The target was a proteinase inhibitor I42 chagasin domain-containing protein from Dyadobacter.

Target sequence: MKKLLWISLIVLALSTCKCATSKGRHKVVILEKSETTVALRNGSSLIVKLPLQAGTGYDWTLDKGKSQIEEISSSTQKTEKKDLPGGKMIKTFTLRTTKAMGEDVLTFNLSRSFEKGPAAETRILNVIIEP

Starting nanobody, numbered sequentially along the chain: QVQLVETGGGLVQPGGSLRLSCAASGFDFGRRIMGWARQVPGKGLEWVSYILPLGTARYQDSVKGRFTISRDNAKSTVYLQMNSLKPEDTAVYYCATRPVDDGDIGGFESWGQGTQVTVSS

The predicted pose of the binder on its target:
Amino acid sequence: MKKLLWISLIVLALSTCKCATSKGRHKVVILEKSETTVALRNGSSLIVKLPLQAGTGYDWTLDKGKSQIEEISSSTQKTEKKDLPGGKMIKTFTLRTTKAMGEDVLTFNLSRSFEKGPAAETRILNVIIEP
Amino acid sequence: QVQLVETGGGLVQPGGSLRLSCAASGFDFGRRIMGWARQVPGKGLEWVSYILPLGTARYQDSVKGRFTISRDNAKSTVYLQMNSLKPEDTAVYYCATRPVDDGDIGGFESWGQGTQVTVSS
Repeated sequence: MKKLLWISLIVLALSTCKCATSKGRHKVVILEKSETTVALRNGSSLIVKLPLQAGTGYDWTLDKGKSQIEEISSSTQKTEKKDLPGGKMIKTFTLRTTKAMGEDVLTFNLSRSFEKGPAAETRILNVIIEP
Repeated sequence: QVQLVETGGGLVQPGGSLRLSCAASGFDFGRRIMGWARQVPGKGLEWVSYILPLGTARYQDSVKGRFTISRDNAKSTVYLQMNSLKPEDTAVYYCATRPVDDGDIGGFESWGQGTQVTVSS
């Protein structure tokens, strides 16, 4: 089926994926599909990475709706070592769970700040928080 | 062994309603994501709706506001209430399940045999 592609977690390239040395757990999600689910344990941080194209004016924004998950920070960085104009970038959201268990829906919208109307693309991340 | 059995399909007039049921066995239903997909004539298989273990539901745009997915974990059953049916909703409807794990929602692993829904004058 065309939509059965699984996104593999890329751990080796990111030193931030080591959870064993701190009290907080964290999970990294590379959000490339329109509807994705992640399971977290209570007390985890959630790091969401979304591909972004430099030089287009597009940026990802988080609409958390009624979710109890809080945005701690966001940043954008290049994915290539070369400093090329218009290269690939990653938008990273660092989020924190604020409840012991439940289900939340996070909506990420791709848009340009100067454009009105619906987002050019929307990606949904369902978050299941387990005790 | 995982089993999913759909019932409730049939012939209905445009604007009518049907309620599909999917009885599940052979797995821990309360810890699974349940969903509905459909095979529309002349198109491929497309997802319709899915529901998380605690009841959070998602819908494809073409059925929002007309279809409602629900689950009864005590009865190991997922439902699809279909209102305001259109001829375009004619399809074989499949119940599906997948574990709660990381991944896109299109990763359903087990499927029922399907039930025919026909919306026609």

All structures and effects described here were computed for the binding interface, and none was measured.

## Position 31

The first variant carried R31->N in the nanobody's CDR1, where the arginine had no steady contact with the target. It was predicted to bind more weakly than the starting design, which remained the working design. The asparagine made no lasting contact either, but the binder's L52 lost its packing against target I128, suggesting an indirect effect.

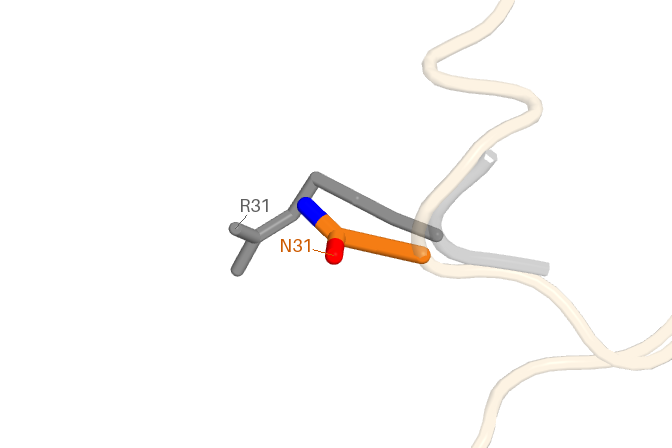
R31->N, with no target residue near enough to draw; close-ups show old side chains in gray, new ones in orange and target residues in blue. Only one of the repeated predictions is pictured each time, with dashes for its possible hydrogen bonds; the discussion ignores those that don't recur across predictions.

## Positions 33 and 56

I33->P replaced a CDR1 residue resting against target T37, and T56->Y a CDR2 residue that hydrogen-bonded to target E103 through both backbone and side chain. With these mutations, the modelled complex seemed far more loosely bound. No reliable pose emerged, and either proline's backbone constraint or tyrosine's bulk could have been responsible.

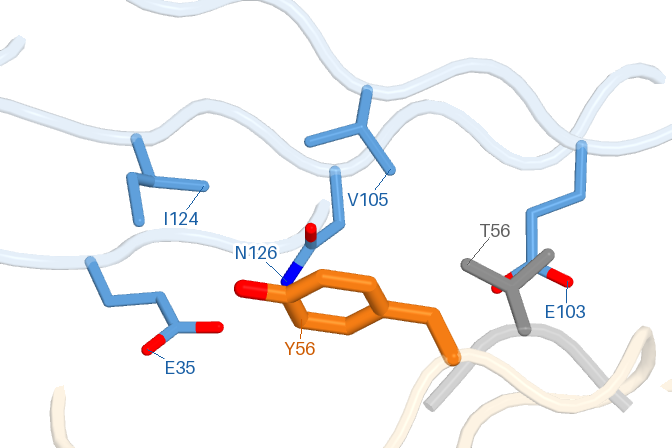
T56->Y beside target E35, E103, V105, I124 and N126.

## Positions 105 and 106

I105->V and G106->P were adjacent in CDR3. The isoleucine lay against target E35 and shared a backbone hydrogen bond with it, while the glycine had no steady contact. Relative to the working design, the pair was predicted to favor complex formation, and both were carried forward. Valine kept the hydrogen bond and proline added no steady contact, so the gain may have come from a stiffer loop.

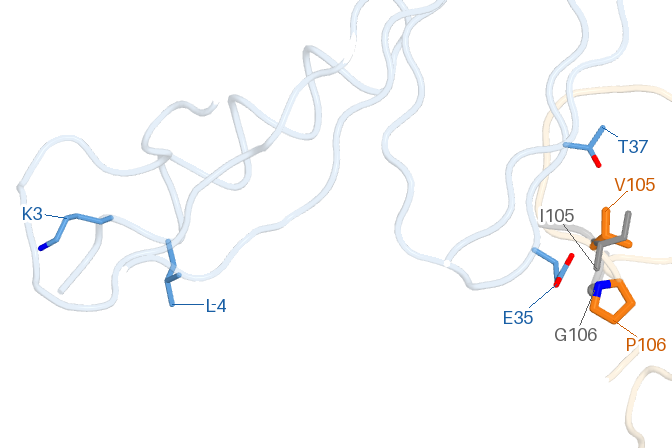
I105->V and G106->P with target K3, L4, E35 and T37.

## Positions 58 and 102

R58->L in CDR2 removed an arginine that formed a salt bridge with target E35 and touched I124. D102->T in CDR3 removed an aspartate that paired with target K27, contacted V38 and hydrogen-bonded to the A39 backbone. I read the prediction as a large loss for binding. The binder could not be placed with confidence, plausibly because neither replacement could form a salt bridge.

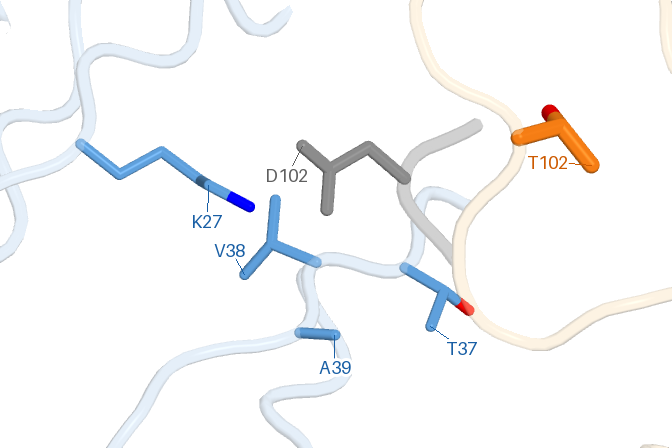
D102->T, overlaid on the working design's pose, with target K27, T37, V38 and A39.

## Positions 50, 103 and 104

This variant combined Y50->F in CDR2 with G103->D and D104->H in CDR3. The tyrosine hydrogen-bonded to target E35 and N126, the glycine paired with the backbone of target T37, and the aspartate leaned on target K33. The mutations made predicted binding weaker.

Lacking a hydroxyl, F50 only rested against target E35. The new D103 grazed target K27, and H104 had no steady partner. The pose shifted, and the binder's D101 took over the K27 salt bridge from D102. The lost hydrogen bonds were a likely cost, though no mutation was isolated.

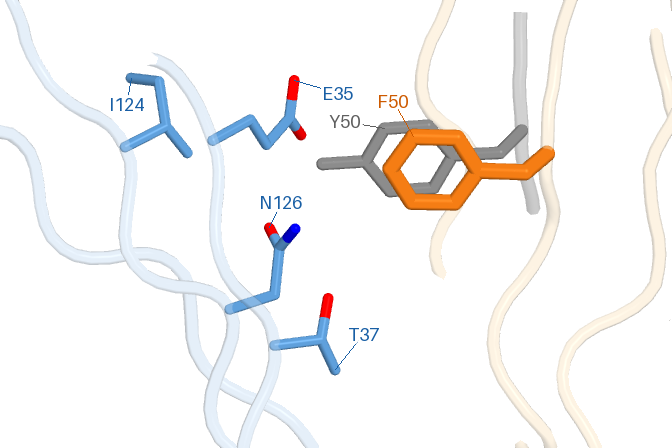
Y50->F with target E35, T37, I124 and N126.

## Positions 102 and 103

D102->Y and G103->S altered the CDR3 segment that held target K27, V38 and A39 and paired with the T37 backbone. They were expected to weaken binding. Y102 only brushed target T37, and S103 only T36 and T37. With the salt bridge and backbone bonds gone, this segment appeared to need an acid followed by a glycine.

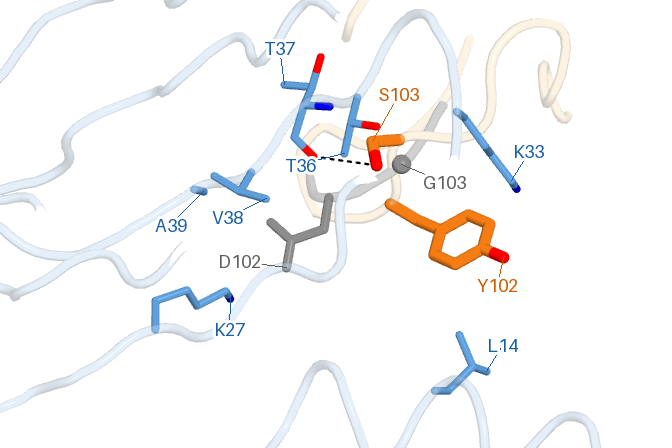
D102->Y and G103->S with target L14, K27, K33, T36, T37, V38 and A39.

## Position 58

R58->M changed only the arginine that paired with target E35 and touched I124. This variant would presumably bind much more weakly than the working design. Methionine nestled against target V105 and I124, but the salt bridge was gone and the pose shifted. Binder W47 left target E35, and D101 replaced D102 at target K27. Hydrophobic contact apparently could not substitute for the positive charge.

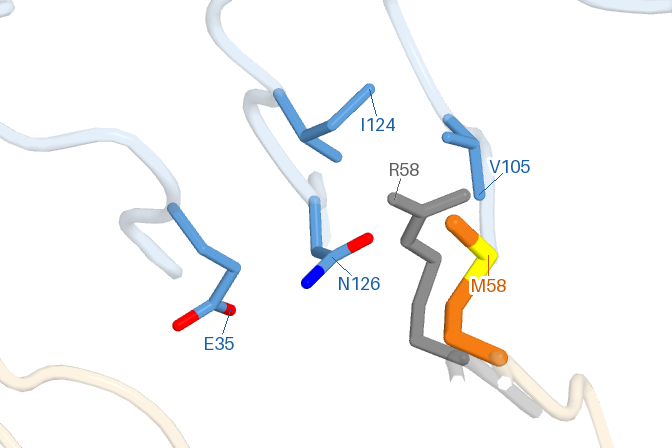
R58->M with target E35, V105, I124 and N126.

## Positions 33 and 52

I33->V shortened a residue that now only skimmed target T37 and I128, while L52->I reshaped a CDR2 leucine seated against target E103, N126 and I128. The computed complex seemed far looser, and no dependable pose was found. Isoleucine branches closer to the backbone than leucine and may have fitted that surface poorly, although the valine could also have contributed.

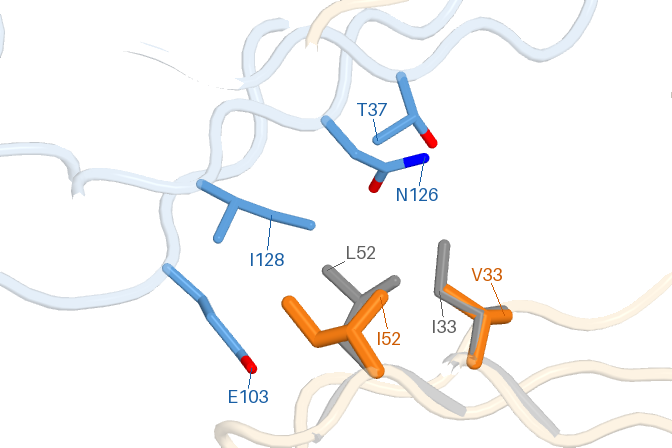
L52->I and I33->V, overlaid on the working design's pose, with target T37, E103, N126 and I128.

## Positions 52, 102 and 105

L52->K, D102->S and V105->A replaced, respectively, the leucine against target E103, N126 and I128, the salt-bridge partner of target K27, and the valine backbone-bonded to target E35. Relative to the working design, they were predicted to disfavor complex formation strongly. The binding mode was left unresolved. Losing a nonpolar contact and a charge pair together was a plausible cause.

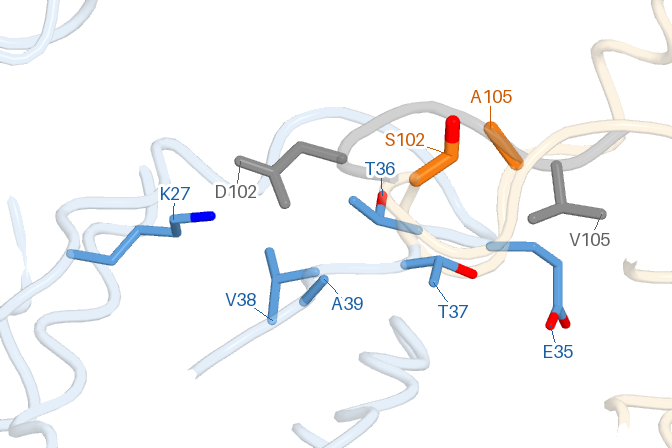
D102->S and V105->A, overlaid on the working design's pose, with target K27, E35, T36, T37, V38 and A39.

## Positions 54 and 55

L54->F and G55->S lay in CDR2. The leucine covered target G102 and E103 and made a backbone hydrogen bond to E103, which the glycine just reached. I took the computed result as a large loss for binding. Phenylalanine kept those contacts and added target M101 and I128, and serine stayed marginal, but binder W47 lost target E35. The ring may have gained local contact by disturbing the fit elsewhere.

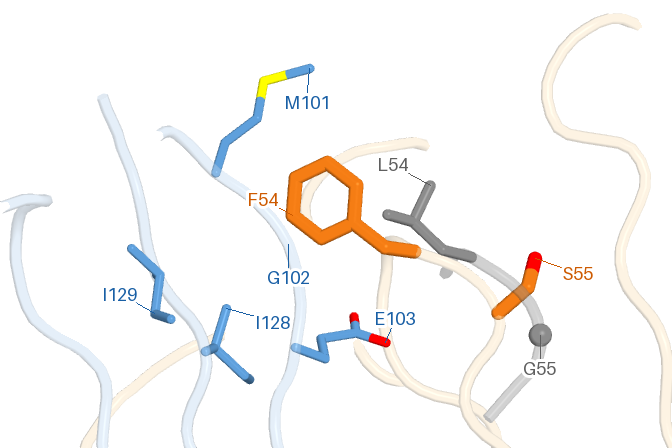
L54->F and G55->S with target M101, G102, E103, I128 and I129.

## Positions 54, 55 and 104

L54->M and G55->N changed the same residues beside target G102 and E103, while D104->W replaced the aspartate against target K33. Together they made predicted binding stronger, and all three entered the working design. Each new residue kept its predecessor's partners, so the contacts did not explain the gain. Flexible methionine may have settled more easily, or tryptophan may have covered more of the lysine's aliphatic chain.

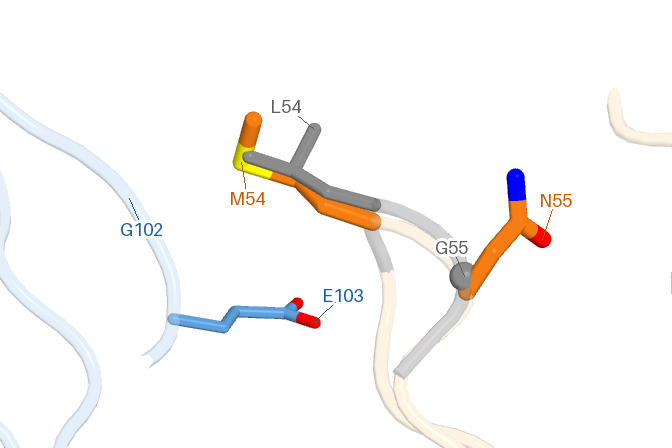
L54->M and G55->N with target G102 and E103.

## Positions 54, 104 and 106

M54->F, W104->D and P106->R replaced residues lying against target G102 and E103, K33, and E35, respectively. The combination was expected to weaken binding greatly.

F54 again reached target M101 and I128, while D104 only grazed K33 and E35, and R106 only S34. Binder W47 and Y50 lost their packing against target E35, and R58 hydrogen-bonded to target N126 in place of Y50. Both F54 variants had thus loosened the hold on E35, which implicated the ring without isolating it.

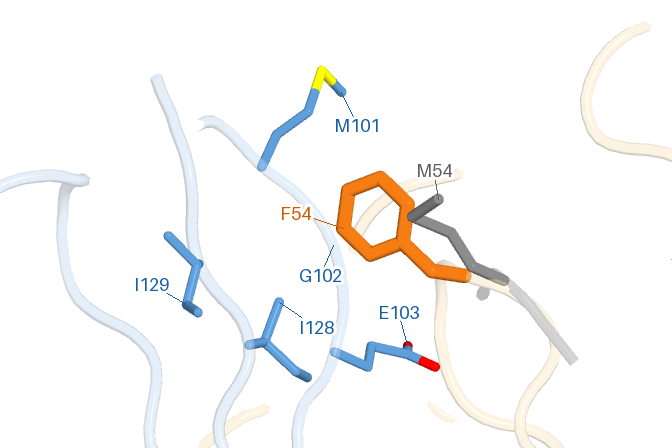
M54->F with target M101, G102, E103, I128 and I129.

## Positions 52 and 103

L52->K was paired with G103->T, altering the leucine on target E103, N126 and I128 and the glycine bonded to the target T37 backbone. The variant would presumably bind far more weakly than the working design. It yielded no trustworthy pose. Lysine might have been costly to bury despite the nearby glutamate, and threonine might have crowded the backbone pairing.

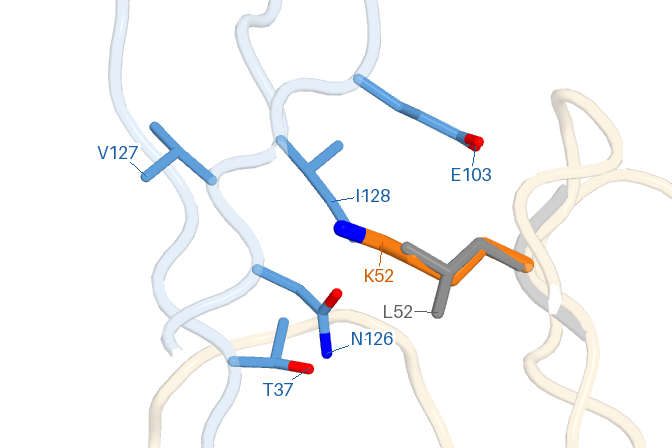
L52->K, overlaid on the working design's pose, with target T37, E103, N126, V127 and I128.

## Position 107

G107->E changed a CDR3 glycine with no steady target contact. With it, the modelled complex seemed more tightly bound, and the mutation was retained. The glutamate had no lasting partner on the target either, but binder W104 gained a hydrogen bond to the target S34 backbone. Replacing a flexible glycine may have steadied the loop in a more suitable shape.

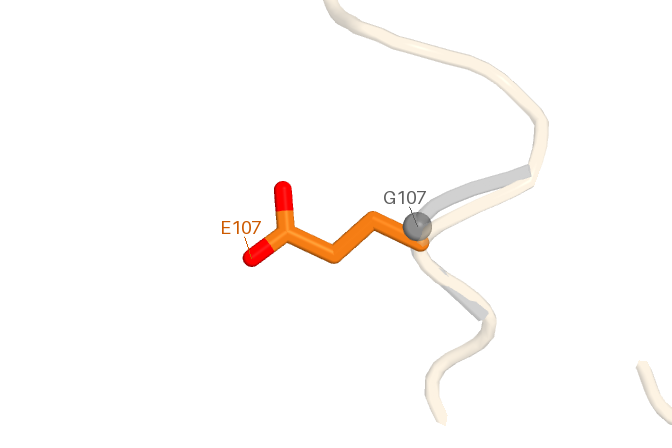
G107->E, with no target residue near enough to draw.

## Position 56

T56->Y, now made alone, replaced the threonine that touched and hydrogen-bonded to target E103. Relative to the working design, it was predicted to disfavor complex formation strongly. Again no pose was credible, so the tyrosine alone could have accounted for the earlier result with I33->P. A large ring probably could not place its hydroxyl where threonine's had been.

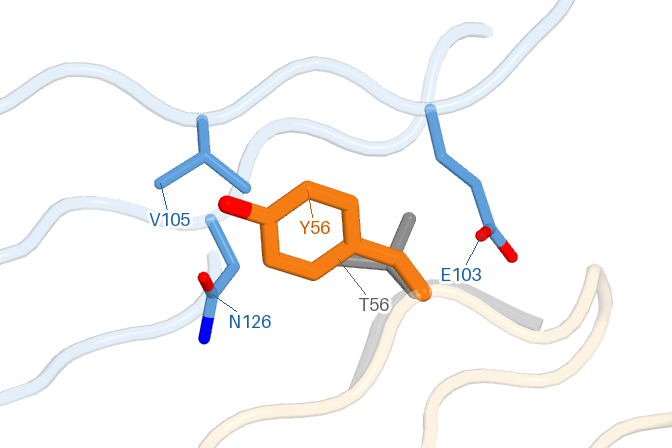
T56->Y with target E103, V105 and N126.

## Positions 33, 50 and 55

This variant carried I33->E, Y50->F and N55->D. The isoleucine and asparagine lightly touched target T37 and E103, respectively, while the tyrosine hydrogen-bonded to target E35 and N126. To my reading, the prediction was a large loss for binding.

The binder adopted a different pose. Its E33 paired with target R112 but lay near the like-charged E115, F50 met target T56, and D55 had no steady contact. Losing the hydroxyl while adding acids near an acidic patch may have destabilized the original arrangement.

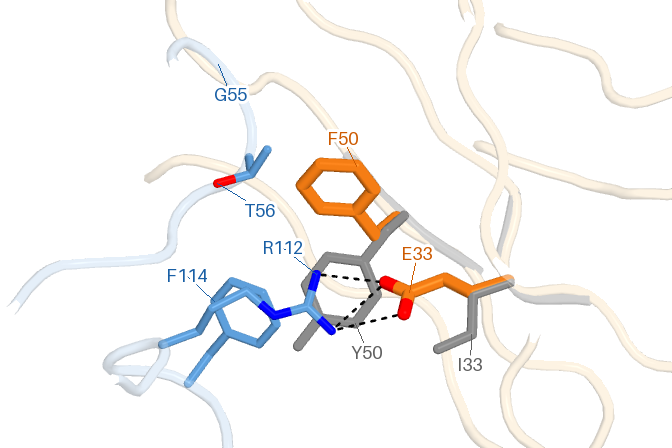
Y50->F and I33->E, with the old binder overlaid on the new pose, beside target G55, T56, R112 and F114.

## Position 50

Y50->L removed both the ring that lay against target E35 and the hydroxyl that bonded to E35 and N126. This made predicted binding much weaker. Leucine had no steady target contact, binder W47 and P106 lost target E35, and W104 lost its bond to target S34. The tyrosine therefore seemed to support the surrounding contacts as well as its own.

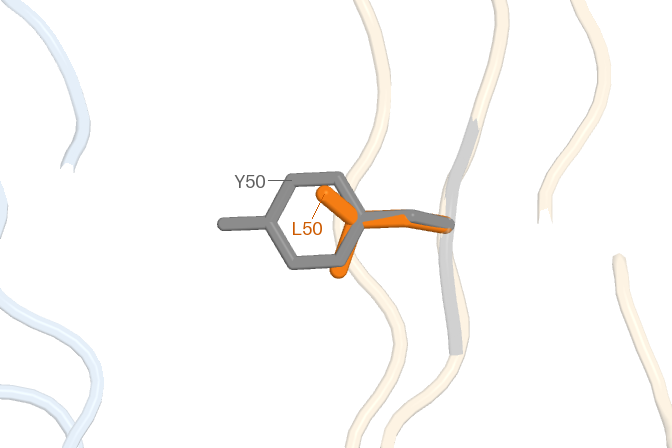
Y50->L, with the old binder overlaid on the new pose and no target residue near enough to draw.

## Positions 53 and 103

P53->K replaced a CDR2 proline at the edge of target E103, and G103->Y the glycine paired with the target T37 backbone. They were expected to weaken binding greatly. The model found no convincing placement. Tyrosine probably obstructed the close backbone approach, although losing proline could also have reshaped CDR2.

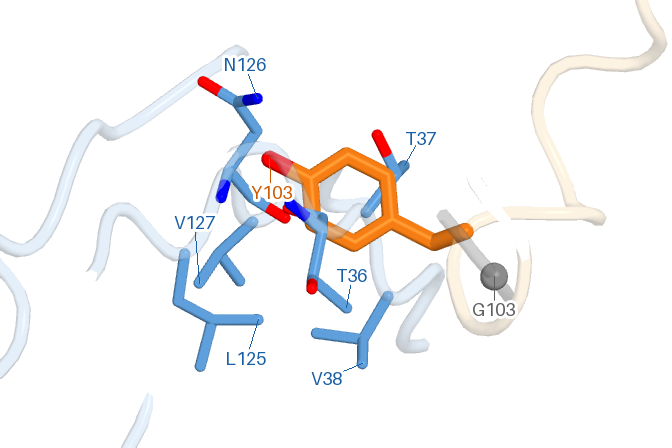
G103->Y, overlaid on the working design's pose, with target T36, T37, V38, L125, N126 and V127.

## The final design

The best design carried L54->M, G55->N, D104->W, I105->V, G106->P and G107->E. It had a confidently modelled interface and was predicted to bind far better than the starting nanobody.

Final sequence: QVQLVETGGGLVQPGGSLRLSCAASGFDFGRRIMGWARQVPGKGLEWVSYILPMNTARYQDSVKGRFTISRDNAKSTVYLQMNSLKPEDTAVYYCATRPVDDGWVPEFESWGQGTQVTVSS

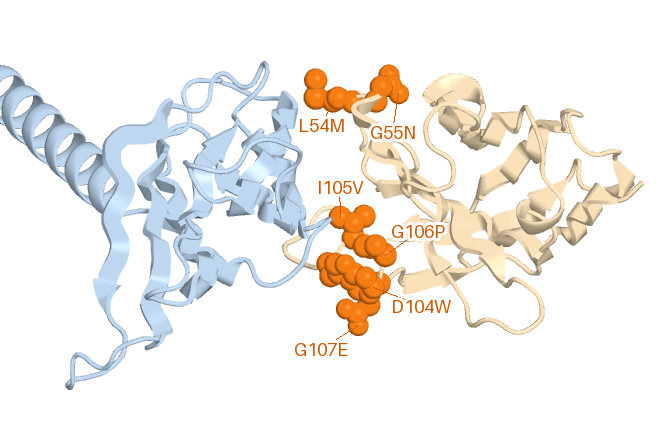
The final complex, with the target in pale blue, the binder in pale orange and the side chains differing from the start as orange spheres.

## What the target favored

The predictions favored a binder that surrounded target E35 with W47, Y50, R58, V105 and P106. Position 50 called for tyrosine's ring and hydroxyl, and position 58 for a positive charge. Around target E103, N126 and I128, they favored leucine at binder position 52, a non-aromatic hydrophobic residue such as methionine at 54, and a small hydrogen-bonding threonine at 56.

In CDR3, they favored V100 against target I128, an acid at 102 for target K27, glycine at 103 for backbone pairing with target T37, and tryptophan at 104 beside target K33 and S34. Predicted gains accompanied the replacement of glycines 106 and 107, perhaps through loop stiffening.

The predictions argued against removing either salt bridge, replacing Y50, or placing aromatic rings at 54 or 56. Every variant that changed L52 or G103 also fared worse, though always alongside other mutations.